# Side-chain changes in a minibinder against a Kurthia NUDIX domain protein

The target was a NUDIX domain protein from Kurthia.

Target sequence: MEEFFDIYNRDRIKQHRQVRRGDPLPPEDLHMVIHVCIFNERGELLIQQRHKTKNSWANLYDVSCGGAALVGETSQQAAERELYEELGIMYDFSEMRPQLTMNFTRGFDDYYIIESFVDVHTLQLQEDEVQEAHFATKEEVLQLLRTEQFVPYFESFIHLLFEAKTAYGSVKNQ

Starting minibinder: SKKERFARLRQKEYRANQAGPPALAAFVEELVAMRRRGNQYAKFLLWELERQHGMTADELIARGRR

The predicted pose of the binder on its target:
Amino acid sequence: MEEFFDIYNRDRIKQHRQVRRGDPLPPEDLHMVIHVCIFNERGELLIQQRHKTKNSWANLYDVSCGGAALVGETSQQAAERELYEELGIMYDFSEMRPQLTMNFTRGFDDYYIIESFVDVHTLQLQEDEVQEAHFATKEEVLQLLRTEQFVPYFESFIHLLFEAKTAYGSVKNQ
Amino acid sequence: SKKERFARLRQKEYRANQAGPPALAAFVEELVAMRRRGNQYAKFLLWELERQHGMTADELIARGRR
């Protein structure tokens, strides 16, 4: 099966062109990747262990879910779909913006940070994508990172994710 | 694969939205039939579409038949 992604320019404007997964992406053509970070009421992050067969970061822990947006998807629709596909969770992102957007070489990383009740024992993990999932404290995430068992985010980015659970923007309330 | 099937349905949804209410209604009818047969992708897409339009599946179908 062929998956297609919408191409964006540097201003994050759709170019009405698509690229097939696996085809070369010229330097000026960008695509969108989303990430979802789910926190419980105790401030713990739902982390997932990437399947051992993944092409990148196999067996490493990552944030709750993520993946590239497909043709015709908004950032919010991609977040909804990836969360349902990988973890079996239905969550409404339609009125949200990503709390963080990070540029990378081939596109944009949108981070959705939410607080939601999740019973890990009822998760429907996608067999060939996710090996297991559990809630982790910031200290556990940092330990996994320092022992090379987590996708190698900067530690400062992990701190930011835990600070940004319900925050909008980068400035404390004045 | 599951990802492959979801991508096909997402593309059909995109095209139906572009084509207007009668095409979307036809696609929603297809999803309702799939959900009735237990298809979880159809269940998810109907949940998403109903929220996006503020209409039930039946209302979306009726709108497209006007």

Every structure and binding effect described here was predicted by computation, and none was measured.

## Round 1: Phe44Trp and Trp47Met

Together, Phe44Trp and Trp47Met in the binder's third helix made a poorer predicted binder. Phe44 had rested against target Glu80, Arg81, Tyr84 and Met90, and Trp47 against target Met90, Tyr91 and Asp92. The mutant could not be placed reliably on the target, and neither mutation could be blamed alone. The starting design remained the parent sequence.

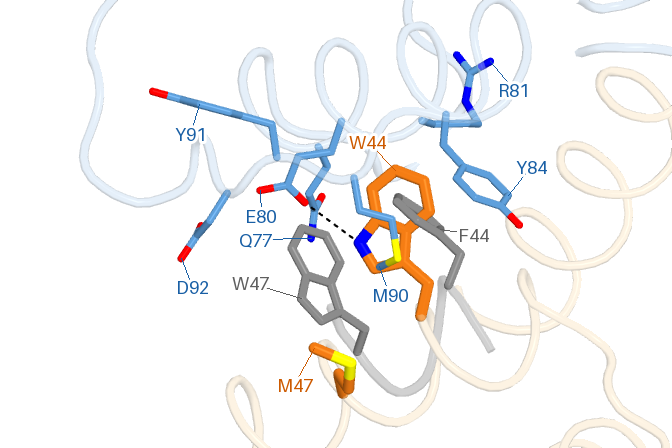
Phe44Trp and Trp47Met near target Glu80, Tyr84, Met90 and Tyr91, with old side chains gray, new ones orange and target residues blue. Each close-up shows one of several predicted models, with close polar atoms joined by dashes; the description keeps to bonds found in a majority of the models.

## Round 2: Arg8Ser and Phe44Met

The design carrying Arg8Ser and Phe44Met ranked lower and was dropped. Arg8, in the first helix, had touched target Met1. Shortening it while removing the ring at 44 may have cost packing on both helices, but the modelled complex was too uncertain to tell.

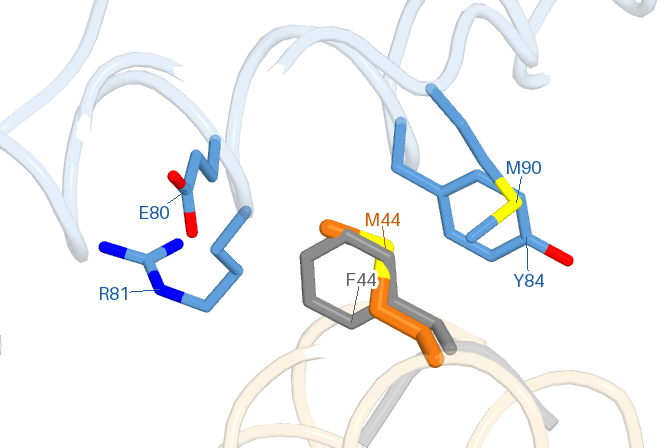
Phe44Met beside target Glu80, Arg81, Tyr84 and Met90.

## Round 3: Glu48Gln

Glu48Gln made the design far more likely to bind, by the model, and entered the parent sequence. In the third helix, Glu48 had held a negative charge close to target Glu80. Glutamine, similar in size but neutral and able to donate hydrogen bonds, bonded to Glu80 and to the backbone of target Gln77. Exchanging repulsion for hydrogen bonding probably explained the gain, although first-helix contacts also shifted.

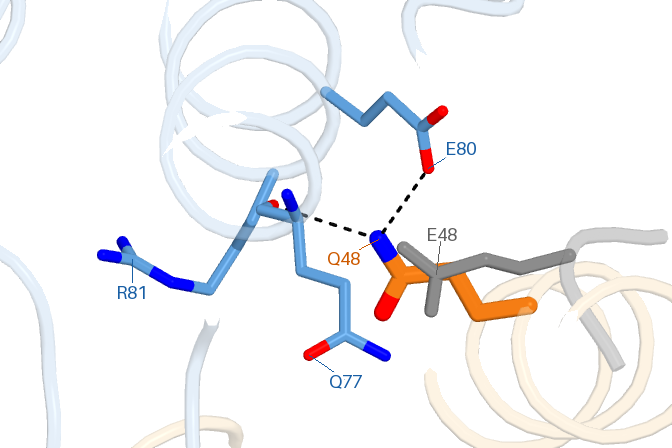
Glu48Gln with target Gln77, Glu80 and Arg81.

## Round 4: Arg10Leu

With Arg10Leu in the first helix, the design ranked lower, so arginine stayed. It had touched target Leu70 and formed a salt bridge with target Glu73, while lying near the like charge of target Arg81. Leucine kept none of these interactions and simply leaned against Arg81. The salt bridge and longer reach apparently outweighed the repulsion.

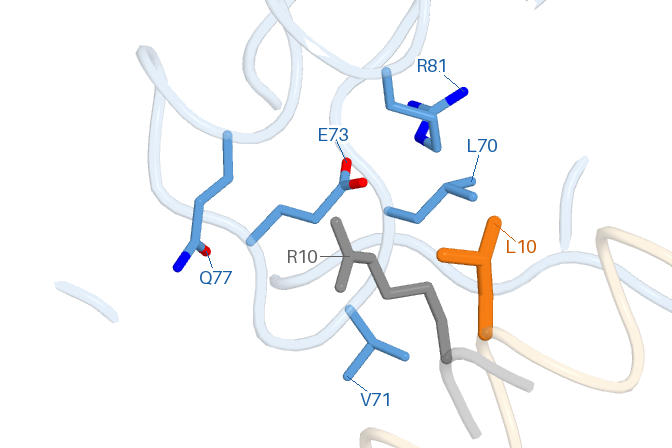
Arg10Leu near target Leu70, Glu73 and Arg81.

## Round 5: Trp47Arg

Trp47Arg gave a far poorer predicted binder and was discarded. The indole had covered target Glu80, Met90, Tyr91 and Asp92, whereas the mutant had no dependable placement. Despite the nearby acids, a positive charge seemed no substitute for a broad ring.

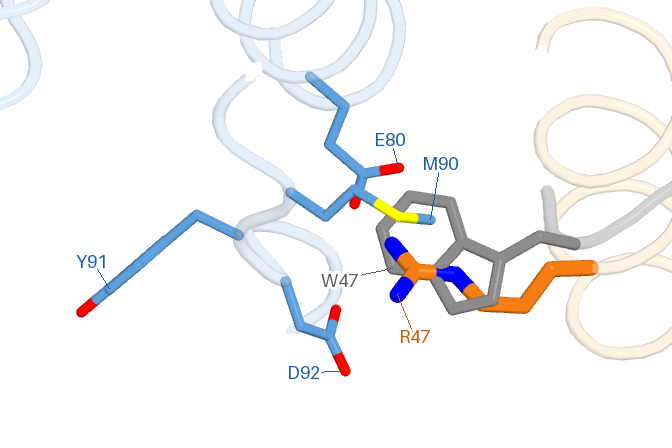
Trp47Arg with target Glu80, Met90, Tyr91 and Asp92.

## Round 6: Glu13Arg and Asn17Gln

The pair Glu13Arg and Asn17Gln ranked higher, and both joined the parent sequence. Neither first-helix position had made a lasting contact. Afterwards Arg13 only grazed target Gln77 and Gln17 stayed free, while the binder's Arg10 gained a salt bridge to target Glu3. A more positive helix may have suited this acidic surface, but the mutations' contributions were not separated.

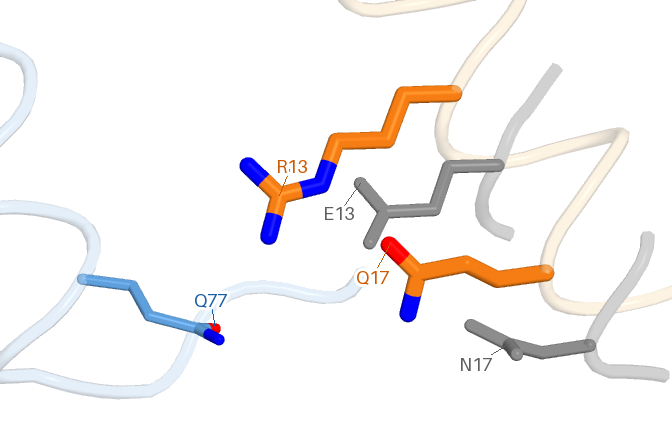
Glu13Arg and Asn17Gln with target Gln77.

## Round 7: Ala33Glu

Ala33Glu left the ranking essentially unchanged and was not adopted. Neither side chain at this second-helix position engaged the target, so the added charge presumably had little to act on.

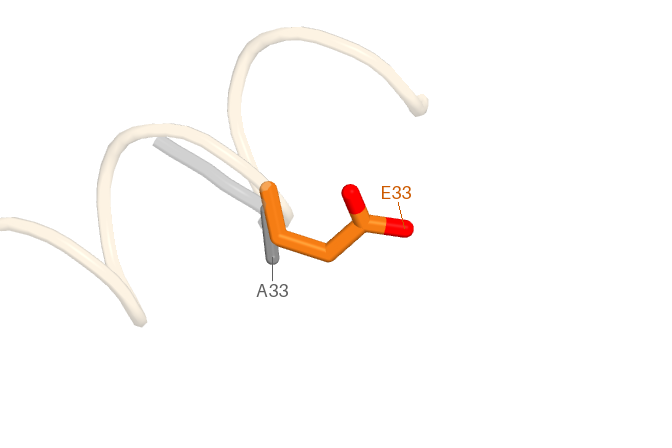
Ala33Glu, with no target residue near enough to draw.

## Round 8: Arg51Gln

By the model, Arg51Gln left the design less likely to bind, and it was set aside. From the third helix, Arg51 had formed salt bridges with target Glu80 and Asp92. Glutamine offered only a hydrogen bond to Glu80, suggesting that a long, positive side chain was needed to span these acids.

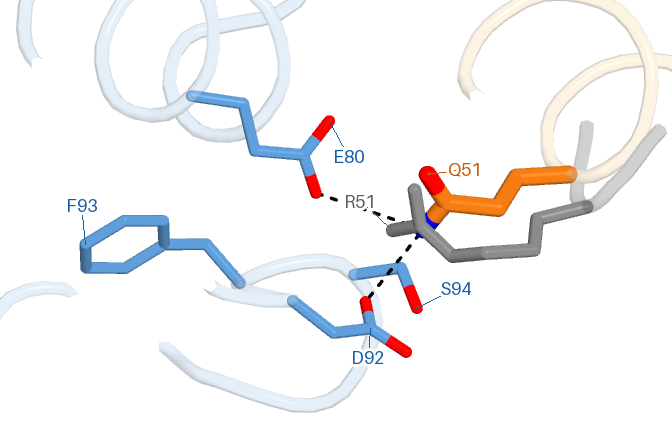
Arg51Gln near target Glu80 and Asp92.

## Round 9: Phe44Ile

Phe44Ile ranked far lower and was rejected. The phenyl ring had lain against target Glu80, Arg81 and Tyr84, but no convincing complex emerged with isoleucine. Hydrophobicity alone seemed insufficient when a short, branched side chain replaced a flat one.

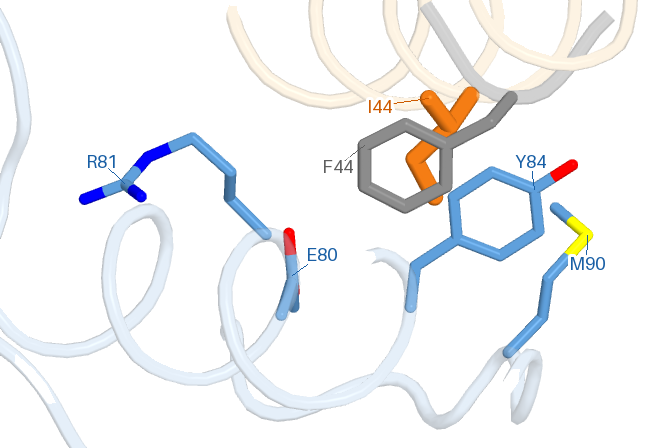
Phe44Ile among target Glu80, Arg81, Tyr84 and Met90.

## Round 10: Trp47Leu

A far poorer predicted binder came from Trp47Leu, and tryptophan was retained. Leucine merely brushed target Met90, giving up the indole's contacts with target Glu80, Tyr91 and Asp92. It was probably too small to cover this patch.

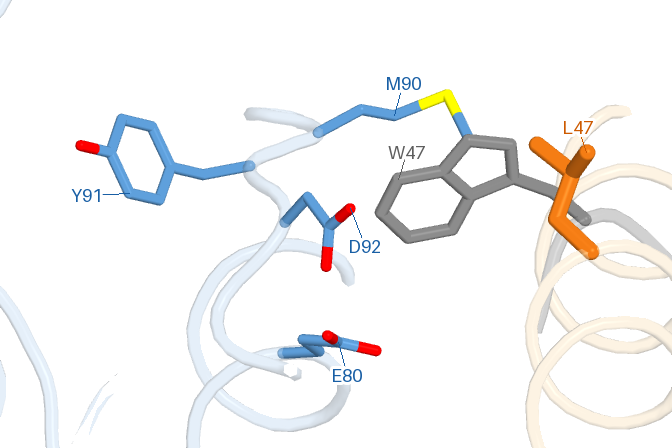
Trp47Leu beside target Glu80, Met90, Tyr91 and Asp92.

## Round 11: Arg8Lys and Arg51Tyr

Combining Arg8Lys with Arg51Tyr ranked far lower, leaving the parent sequence intact. Lysine preserved the contact with target Met1. Tyrosine hydrogen-bonded to target Glu80 and touched target Ser94, but the salt bridges to Glu80 and Asp92 were gone. Their loss was the likelier cause, in keeping with round 8, though neither mutation was tested alone.

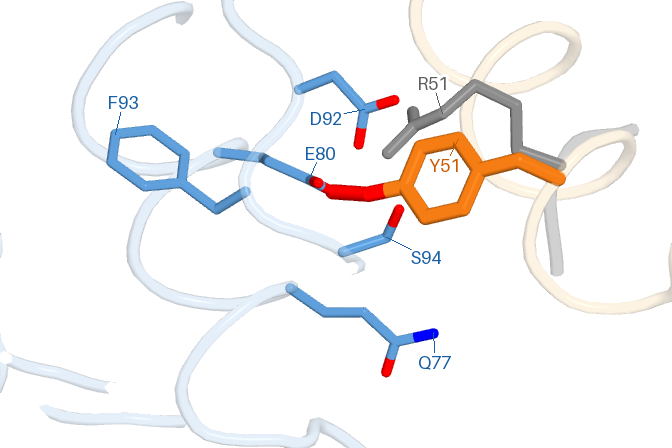
Arg51Tyr near target Glu80, Asp92 and Ser94.

## Round 12: Arg13Tyr

Arg13Tyr made binding far less likely, by the model, and was not kept. Arginine's glancing contact with target Gln77 disappeared, too small a change to explain the drop. Elsewhere, the binder's Tyr41 lost its hydrogen bond and packing with target Glu85. That indirect shift, or the missing positive charge, may have mattered.

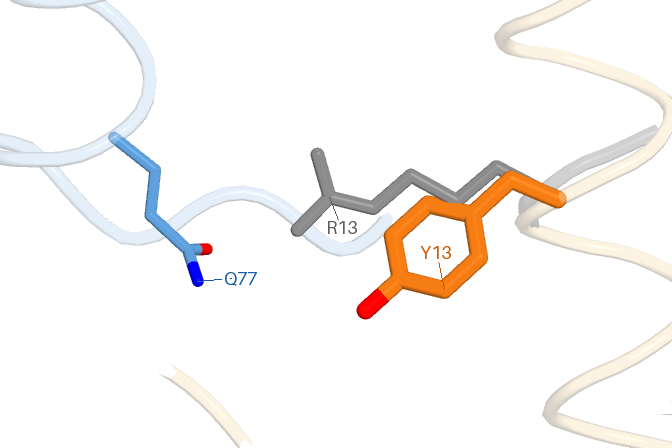
Arg13Tyr with target Gln77.

## Round 13: Trp47Arg

Tried on the updated parent sequence, Trp47Arg again ranked far lower and was dropped. This time arginine could be placed, but of the surface tryptophan had covered it only skimmed target Met90. The binder's Arg51 also lost its salt bridge to target Glu80, so the indole may have helped position its neighbor.

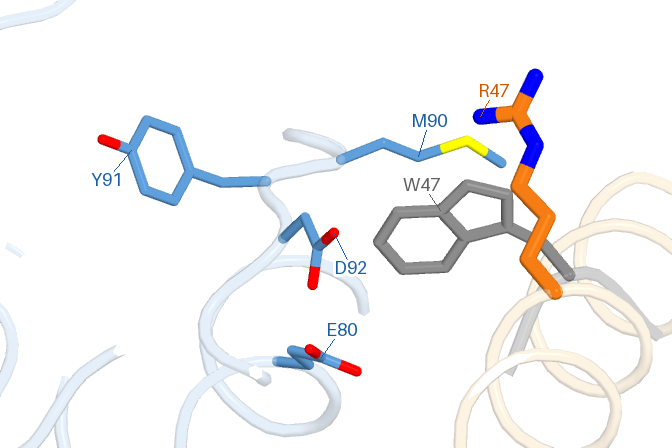
Trp47Arg near target Glu80, Met90, Tyr91 and Asp92.

## Round 14: Phe44Met

On its own, Phe44Met produced a far poorer predicted binder, so phenylalanine remained. Methionine still met target Glu80 and Arg81 and reached Met90, but lost touch with target Tyr84. The backbone hydrogen bond between the binder's Gln40 and Tyr84 also vanished. A flexible chain apparently could not seat the helix as the ring had.

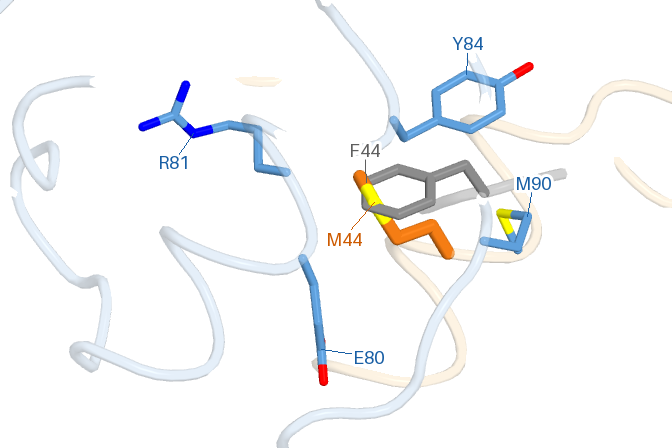
Phe44Met among target Glu80, Arg81, Tyr84 and Met90.

## Round 15: Tyr14Glu and Tyr41Gln

With Tyr14Glu and Tyr41Gln, the design ranked far lower, and neither was carried forward. Tyr14, in the first helix, had rested on the target loop at Val71 and Gly72, which glutamate did not hold. In the third helix, Gln41 still engaged target Tyr84 but lacked the tyrosine's packing and hydrogen bond with target Glu85. Either loss, or both, could have been responsible.

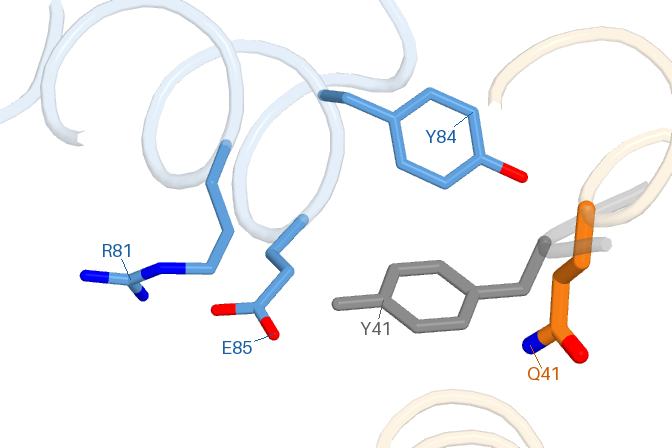
Tyr41Gln beside target Arg81, Tyr84 and Glu85.

## Round 16: Phe6Arg

Phe6Arg yielded a better predicted binder and was kept. In the first helix, phenylalanine had sat against target Glu85, whereas arginine only lightly touched Glu85 and target Tyr84. These contacts did not explain the gain, although a positive charge may have suited the acidic surroundings better than a nonpolar ring.

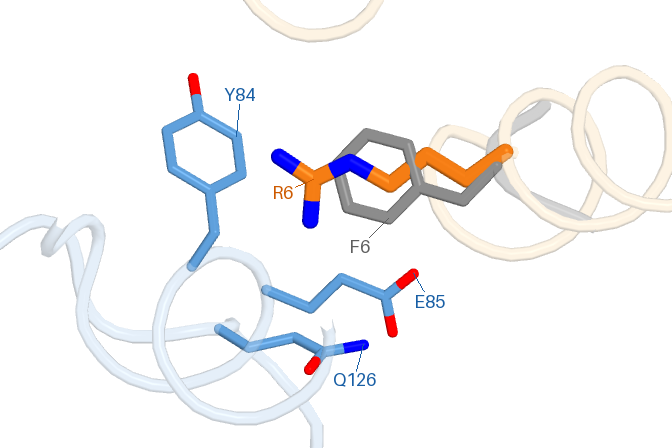
Phe6Arg near target Tyr84, Glu85 and Gln126.

## The final design

The best design combined Phe6Arg, Glu13Arg, Asn17Gln and Glu48Gln. It ranked far higher than the starting design, and its interface was predicted with confidence.

Final sequence: SKKERRARLRQKRYRAQQAGPPALAAFVEELVAMRRRGNQYAKFLLWQLERQHGMTADELIARGRR

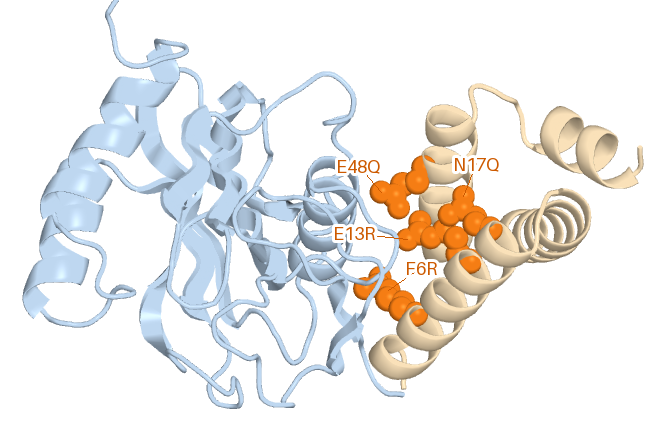
The final complex, with the target pale blue, the binder pale orange and the side chains that differ from the start as orange spheres.

## What this target wants from a binder

The predictions favored a third helix with phenylalanine at 44, against target Glu80, Arg81, Tyr84 and Met90, and tryptophan at 47, over target Met90, Tyr91 and Asp92. Beside these rings they favored a neutral hydrogen-bonding amide at 48, facing target Gln77 and Glu80, and arginine at 51, bridging target Glu80 and Asp92.

On the first helix, the model preferred arginine at 6, 10 and 13. In the final complex, Arg10 paired with target Glu3 and Glu85, and Arg13 with target Glu73. The binder's Tyr14 and Tyr41 looked worth keeping, though they were only tested together.

The predictions argued against an acid facing target Glu80, against removing the charge at 10, 13 or 51, and against replacing the rings at 44 and 47, even with other hydrophobic side chains.